Side chains at the interface of a minibinder and the anti-sigma F factor antagonist

The starting design is a 76-residue helical minibinder that lays its second and third helices against the anti-sigma F factor antagonist from Bacillota. The structures and binding effects described here, however plausible, are computed and not measured.

Target sequence: MEIELKLVRKNLIVRLKGELDHHTASCFREEVEREFEKEIAQNLVLNLGELTFMDSSGLGVILGRYRRITEKGGKVVVTNMQPQVERLYSLSGLQKIIPHYRREEEALRNL

Starting binder: MMDERIEAALDEVTSEEEKIYAEIFRNFLKALRSIISDPKRRIRHALGFLEGFLPDVDSTLTEIMEKIEEILEEEQ

Backbone model:
């Protein structure tokens, strides 16, 4: 799994490539936590456009980011999901608390 | 029935925050019924969700997860 980080004002854009599962979830969690510890970012924009696989552990770690970020008043949004990932996401009901958008620019307009 | 025991374990949550997470887990199990017909496989899949989340909480959800795992072992 590869992780790209980009800070745009107070929005941390995280772009994932590969798989988000029980093997990779801790790496994702740690990278995002490290950036938020700098106390610049408030919001997370999670771009899953190059994520080809996600399992229920991936859903759990995304919810964990949501809990930690919203405790400090921030927001979390997801973007660019491939159909197979979007299906799992929608089935989980997670979209009811973490909205998703087609593109990053659309997500940024709702922050 | 296994479903009833799972619901009973989830009902033991008293924190308002943890009730939100338990409700998400319930909805996830319901959604999986249309995809995974075997109750054991369905619940095992949903437990992966809690495992990915647990590092961010040290709470009653850990105890609930353990109870659910016990139910799976007993319902052979």
């Amino acid at each position: 799994m590869e992780i790209e980080l980009k800070l745009v004002r107070k929005n941390l854009i995280v772009r994932l490539k590969g798989e988000l599962d029980h093997h990779t979830a801790s790496c994702f969690r740690e990278e995002v936590e490290r950036e938020f510890e700098k106390e610049i970012a408030q919001n997370l924009v999670l771009n899953l456009g190059e994520l080809t696989f996600m399992d229920s552990s991936g859903l759990g770690v995304i919810l964990g980011r949501y809990r930690r970020i919203t405790e400090k008043g921030g927001k979390v949004v997801v973007t660019n999901m491939q159909p197979q990932v979007e299906r799992l996401y929608s089935l989980s009901g997670l979209q009811k608390i973490i909205p998703h958008y087609r593109r990053e620019e659309e997500a940024l307009r709702n922050l | 029935m296994m479903d009833e025991r799972i619901e009973a374990a989830l009902d033991e949550v008293t924190s308002e925050e943890e009730k939100i997470y338990a409700e998400i887990f319930r909805n996830f199990l319901k959604a999986l019924r249309s995809i995974i017909s075997d109750p054991k496989r369905r619940i095992r899949h949903a437990l992966g969700f809690l495992e990915g989340f647990l590092p961010d909480v040290d709470s009653t959800l850990t105890e609930i997860m353990e109870k659910i795992e016990e139910i799976l072992e007993e319902e052979q």

Binder Tyr21, Ile24, Phe28, Phe49 and Phe53 cover a target surface running through Ser56, Leu59, Gly60, Leu63, Gly64 and Arg67, while binder Ala31 and Ile35 rest on target Leu91. Binder Glu17 forms a salt bridge with target Arg67, and binder Asp56 does so with target Arg65 and Arg68. Each variant is compared with the parent sequence, meaning the best design so far. Substitutions always refer to the binder, and target residues are labelled as such.

We begin with p.Asn27His + p.Pro55Ala. Asn27 has no steady partner, and Pro55 lies against target Arg29. The predicted takeaway is that binding improves greatly, so this becomes the parent sequence. His27 hydrogen-bonds to the backbone of target Leu91 and rests on target Ser92, while Ala55 keeps the arginine contact. The added bond may help, as may removing a proline from a helix.

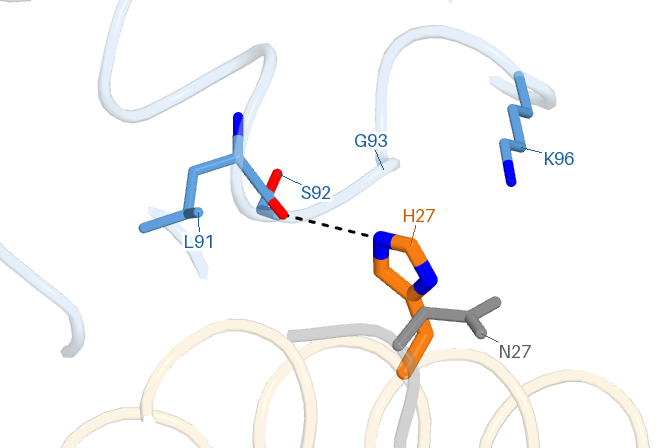
p.Asn27His beside target Leu91, Ser92, Gly93 and Lys96, with the old side chain gray, the new one orange and target residues blue. Dashes in these pictures mark polar contacts in a single prediction; the description keeps to bonds found in a majority of the models.

Next comes p.Ala31Ser + p.Ile35Glu + p.Phe53Tyr. Ala31 and Ile35 touch target Leu91, and Phe53 covers target Gly60, Leu63, Gly64 and Arg67. With these changes, the binder is expected to grip more tightly, and all are carried forward. Ser31 hydrogen-bonds to the backbone of target Leu91, Glu35 pairs with target Arg87, and Tyr53 hydrogen-bonds to target Arg67. Each adds a polar interaction while keeping its packing, which plausibly explains their joint benefit.

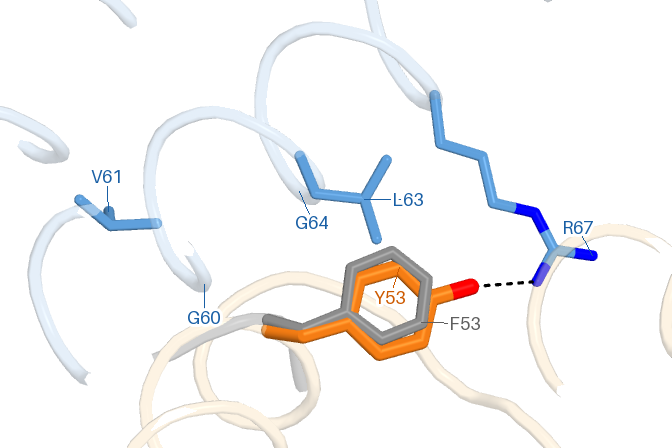
p.Phe53Tyr with target Gly60, Leu63, Gly64 and Arg67.

Consider p.Phe28Thr + p.Gly48Leu + p.Ser59Asp. Phe28 sits on target Ser56, Leu59 and Ser92, Gly48 makes a backbone hydrogen bond with target Ser57, and Ser59 grazes target Arg67. The predicted effect on binding is strongly unfavorable, and no reliable arrangement of the complex emerges. Threonine may leave a hollow where the ring was, and leucine may crowd a close backbone approach.

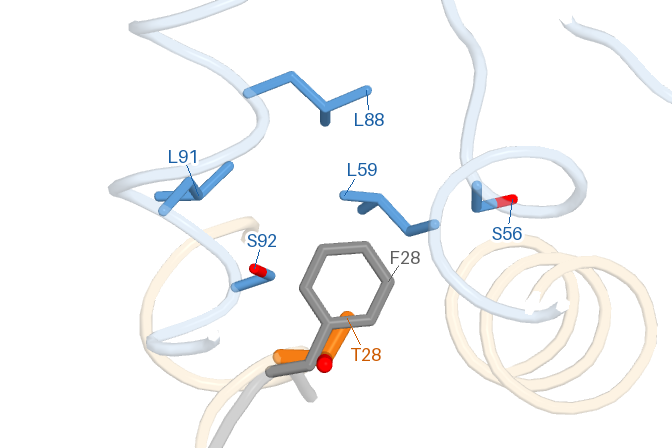
p.Phe28Thr laid onto the parent's pose, near target Ser56, Leu59 and Ser92.

In p.His45Leu + p.Asp58Asn, the histidine has a backbone hydrogen bond with target Ser56 and the aspartate has no regular partner. This variant is modelled as a much worse binder than the parent sequence. Leu45 keeps the bond and Asn58 remains free, so the local contacts do not explain the result. Elsewhere, binder Glu18 and Asp56 lose salt bridges to target Arg67 and Arg68, respectively.

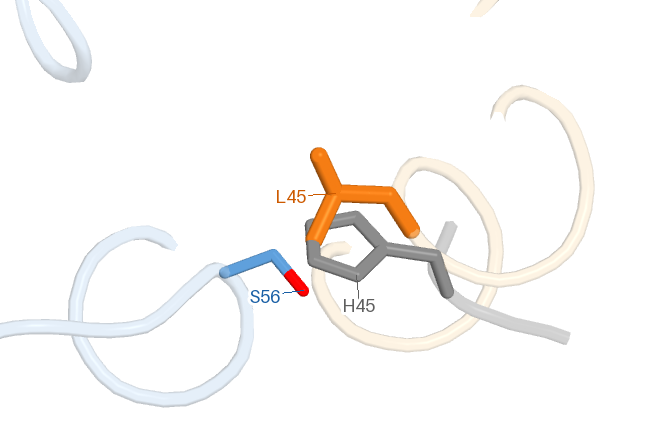
p.His45Leu beside target Ser56.

Now take p.Phe28Val + p.Glu35Asp + p.Ala55Ile. Phe28 contacts target Ser56, Leu59 and Ser92, Glu35 meets target Arg87 and Leu91, and Ala55 only brushes target Arg29. The computed takeaway is that binding deteriorates sharply. The binder's placement is uncertain, but valine may be too small to replace the ring, and aspartate too short to reach the arginine.

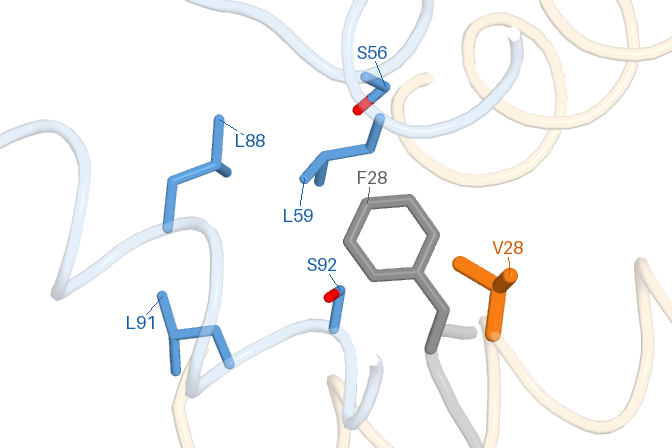
p.Phe28Val near target Ser56, Leu59, Leu88 and Ser92.

The pair p.Phe49Leu + p.Tyr53Arg replaces two rings that together span target Ser56, Leu59, Gly60, Leu63, Gly64 and Arg67. Once it is made, the binder is predicted to hold far more loosely, with no dependable pose. Glycines leave flat patches that suit aromatic rings, so losing both rings probably costs packing. The new arginine also brings positive charge toward an arginine-rich surface.

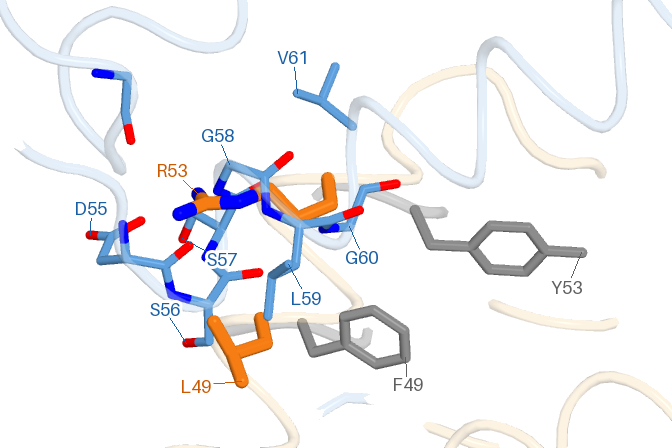
p.Phe49Leu + p.Tyr53Arg laid onto the parent's pose, near target Ser56, Leu59, Gly60 and Val61.

With p.Glu17Ala + p.Glu35Asp + p.Gly48Asp + p.Glu51Arg, the original residues meet target Arg67, Arg87, Ser57 and, faintly, His22, in that order. The expected effect is heavily unfavorable, and the model cannot place the binder with confidence. Removing one salt-bridging acid and shortening another could contribute, as could putting a side chain where glycine sits.

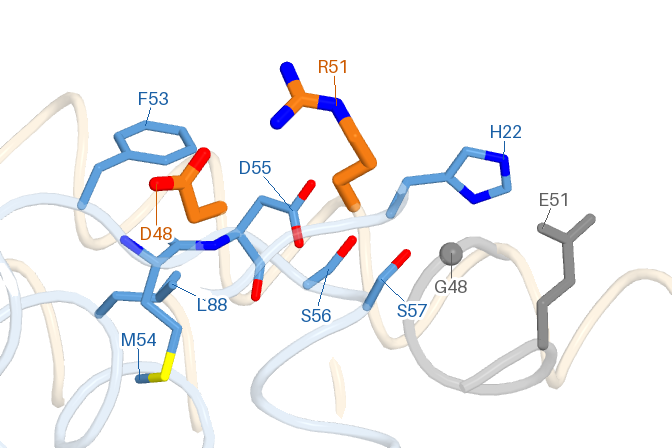
p.Gly48Asp + p.Glu51Arg laid onto the parent's pose, near target His22, Asp55, Ser56 and Ser57.

We turn to p.Ser15Asp + p.Arg26Lys + p.His45Leu + p.Gly52Ala. Ser15 and Arg26 have no lasting target contacts, His45 bonds to target Ser56, and Gly52 skims target Ser57, Gly60 and Val61. This variant is a better binder by prediction and becomes the parent sequence. Leu45 adds packing against target Ser56, and Ala52 settles on target Ser57 and Gly60, although binder Gly48 loses its hydrogen bond. Alanine's methyl group may fill a small gap while steadying the helix. Since p.His45Leu also appeared in a losing variant, its value cannot be read from either combination.

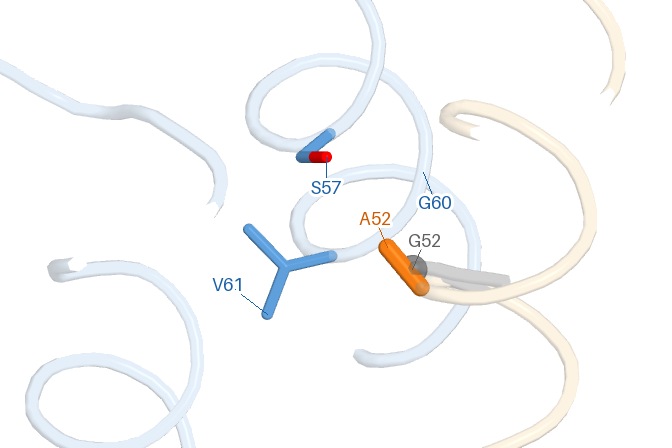
p.Gly52Ala with target Ser57, Gly60 and Val61.

The substitutions p.Met65Lys + p.Glu75Asn fall in the fourth helix, where neither residue steadily touches the target. Here the takeaway is a predicted improvement in binding, and both are kept. The new residues also stay off the interface, so contacts offer no explanation.

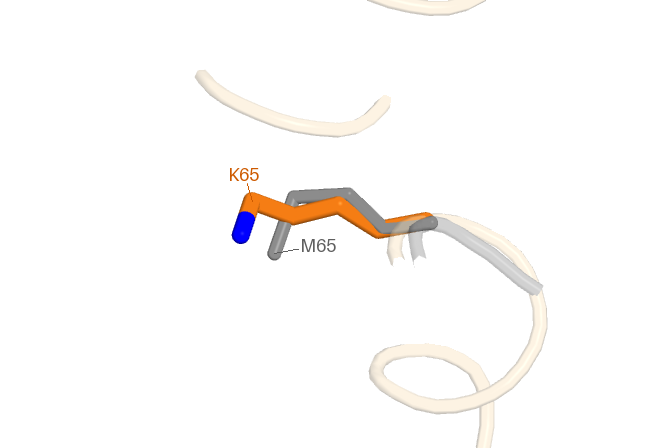
p.Met65Lys, with no target residue near enough to draw.

In p.Ala22Val + p.Phe25Ala, the alanine has no target partner and the phenylalanine leans on target Leu63. After these changes, the modelled grip is much looser than that of the parent sequence. Neither new residue holds a target contact, and binder Asp56 loses its bridge to target Arg68. The ring may both cover the leucine and support neighboring binder side chains.

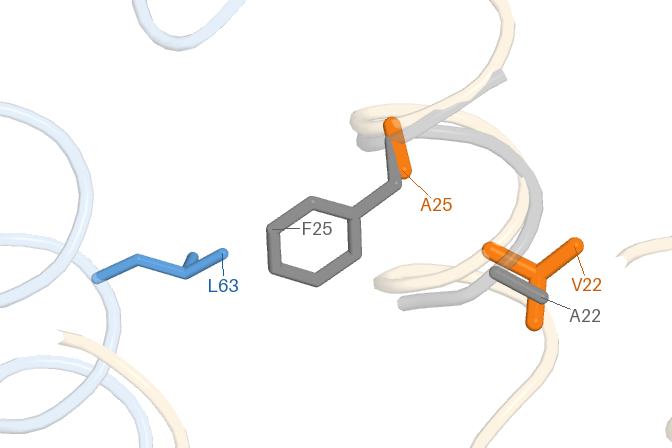
p.Ala22Val + p.Phe25Ala near target Leu63.

Take p.Glu17Thr + p.Glu18Leu + p.Arg33Val + p.Glu69Ala. Glu17 and Glu18 both form salt bridges with target Arg67, though Glu17 also lies near the like-charged target Glu71. The other two lack steady contacts. The computed effect on binding is strongly unfavorable. Thr17 still touches target Arg67 and now hydrogen-bonds to target Glu71, but Leu18 disengages, and binder Glu35 loses target Arg87. Relieving the repulsion apparently does not repay the lost charge pairing.

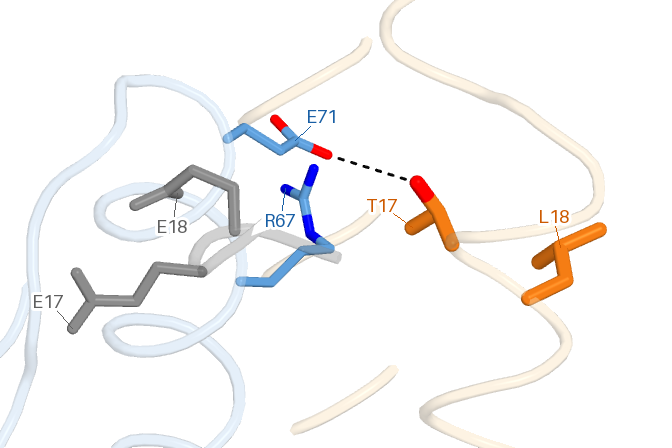
p.Glu17Thr + p.Glu18Leu near target Arg67 and Glu71, with the old binder laid onto the new pose.

Next is p.Tyr21Gly + p.Phe28Lys + p.Ala52Val. Tyr21 covers target Leu63, Tyr66 and Arg67, Phe28 covers target Ser56, Leu59 and Ser92, and Ala52 meets target Ser57 and Gly60. The variant is predicted to be a far poorer binder, and its position on the target is unresolved. Likely costs include losing two rings, burying a charge and weakening a helix with glycine.

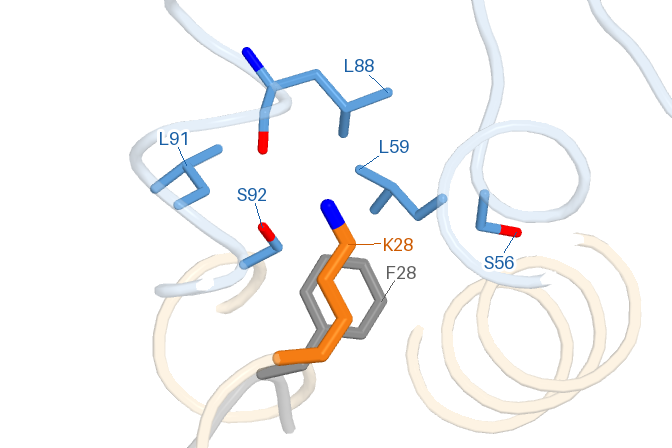
p.Phe28Lys laid onto the parent's pose, near target Ser56, Leu59, Leu88 and Ser92.

Consider p.Glu18Tyr + p.His27Ser + p.Phe49Trp + p.Ala52Thr. Glu18 pairs with target Arg67, His27 now only grazes the target around Leu91, and Phe49 and Ala52 flank target Gly60. The takeaway from the prediction is that binding falls steeply, without a trustworthy pose. Tryptophan and threonine may overfill a snug region, and tyrosine cannot supply the glutamate's charge.

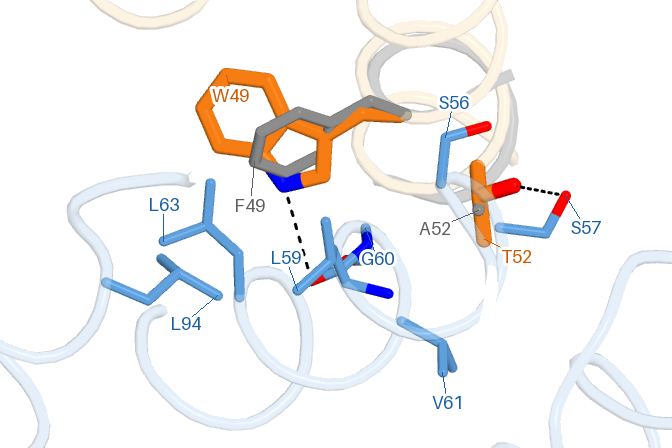
p.Phe49Trp + p.Ala52Thr near target Ser56, Ser57, Leu59, Gly60 and Leu63.

The set p.Phe25Val + p.Ala52Tyr + p.Tyr53Thr + p.Val57Glu alters Phe25 on target Leu63, Ala52 on target Ser57 and Gly60, Tyr53 along target Gly60 to Arg67, and Val57 on target Gly64 and Arg67. So altered, the binder is expected to grip far less tightly. Tyr52 reaches target His22 and Ala25, and Glu57 pairs with target Arg67 and Arg68. However, Val25 loses contact and Thr53 no longer reaches target Gly64 or Arg67. New peripheral contacts seem a poor exchange for central aromatic packing.

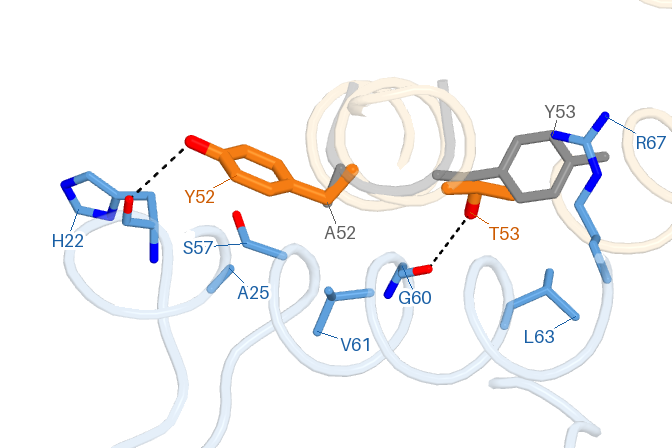
p.Ala52Tyr + p.Tyr53Thr with target His22, Ala25, Ser57, Gly60 and Leu63.

In p.Glu18Tyr + p.Tyr53Pro + p.Asp56Asn, Glu18 and Tyr53 both engage target Arg67, while Asp56 bridges to target Arg65 and Arg68. The modelled effect is very unfavorable. Tyr18 and Asn56 hold no steady contacts, and Pro53 touches only target Val61. Two neutralized acids and a proline that may distort the helix are all plausible causes.

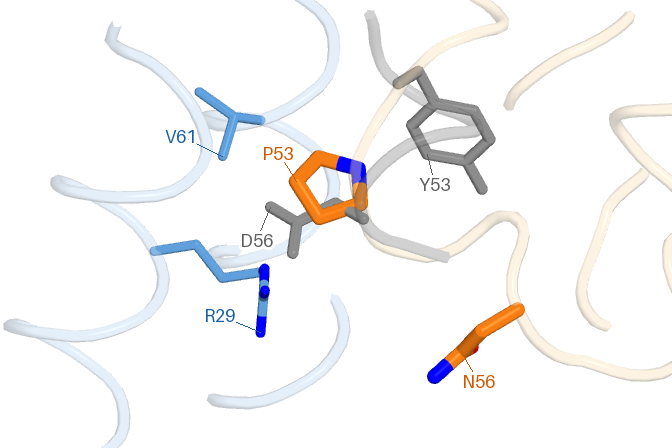
p.Tyr53Pro + p.Asp56Asn near target Arg29 and Val61, with the old binder laid onto the new pose.

The pair p.Ser37Gly + p.Lys67Arg changes a loop residue and a fourth-helix residue, neither in regular contact with the target. The variant is predicted to be about as good a binder as the parent sequence, which is retained. Both new residues remain off the interface, and the loss of a backbone bond between binder Phe49 and target Ser56 seems to matter little.

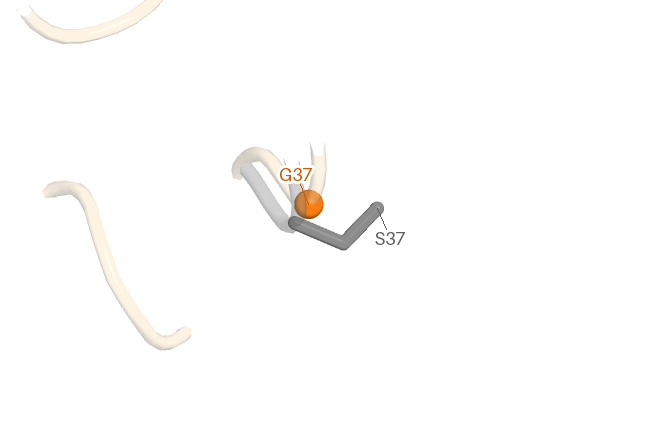
p.Ser37Gly, with no target residue close enough to show.

Now consider p.Glu35Met + p.Phe49Tyr + p.Asp56Ser. Glu35 pairs with target Arg87, Phe49 lies over target Ser56, Leu59, Gly60 and Leu63, and Asp56 pairs with target Arg65 and Arg68. The predicted takeaway is that binding worsens greatly. Tyr49 keeps its packing and hydrogen-bonds to the backbone of target Ser92, but Met35 scarcely reaches target Leu91, and Ser56 trades its salt bridges for hydrogen bonding to target Arg65. The missing charges are the likelier cause, though the tyrosine is not tested alone.

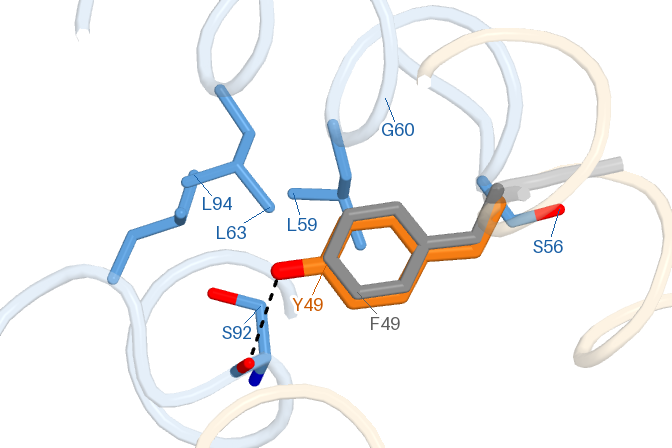
p.Phe49Tyr with target Ser56, Leu59, Gly60, Leu63 and Ser92.

In p.Phe28Asn + p.Leu45Asn + p.Asp56Thr + p.Val57Asn, Phe28 and Leu45 both touch target Ser56, with Phe28 extending to target Leu59 and Ser92. Asp56 bridges to target Arg65 and Arg68, and Val57 rests on target Gly64 and Arg67. Once these are replaced, the computed grip is much weaker. Asn28 retains only target Ser92, Asn45 hydrogen-bonds to target Ser56, Thr56 bonds to target Glu33 and Arg65, and Asn57 lies against target Arg67 and Arg68. Small neutral polar groups apparently replace neither nonpolar bulk nor negative charge.

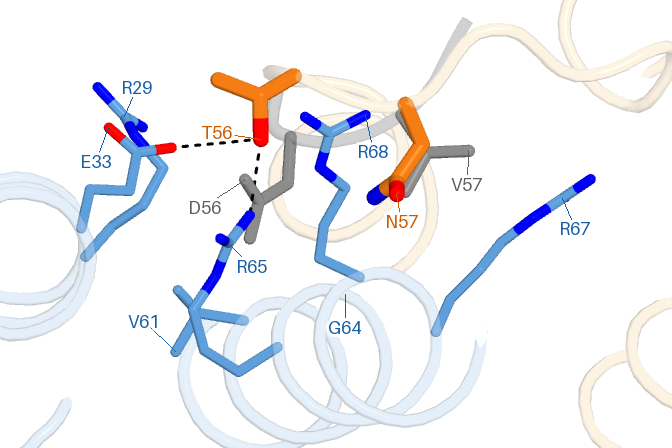
p.Asp56Thr + p.Val57Asn with target Arg29, Glu33, Arg65, Arg67 and Arg68.

The best design overall is the parent sequence established by p.Met65Lys + p.Glu75Asn, which includes the three sets of substitutions accepted before it. It is predicted to bind far better than the starting design, with a confidently modelled interface.

Final binder: MMDERIEAALDEVTDEEEKIYAEIFKHFLKSLRSEISDPKRRIRLALGFLEAYLADVDSTLTEIKEKIEEILEENQ

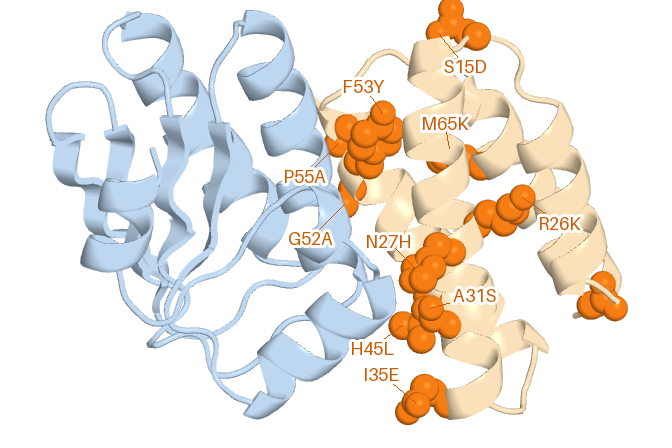
The final complex, with the target pale blue, the binder pale orange and side chains that differ from the start as orange spheres.

The predictions favor an aromatic center over the target's Leu59, Gly60, Leu63 and Gly64, supplied by binder Tyr21, Phe25, Phe28, Phe49 and Tyr53 and bordered by nonpolar Ile24, Leu45 and Val57. They favor small residues at close approaches, namely binder Gly48, Ala52 and Ser31, the last hydrogen-bonding to the backbone of target Leu91. Around the rim they favor acids facing arginines: binder Glu17 and Glu18 for target Arg67, binder Glu35 for target Arg87, and binder Asp56 for target Arg65 and Arg68.

They disfavor shrinking the rings, especially binder Phe28, enlarging binder positions 48 or 52 beyond these small residues, and neutralizing or shortening the acids, even when new hydrogen bonds appear in exchange. Because every variant combines substitutions, these preferences are inferences from recurring patterns and not the effects of isolated changes.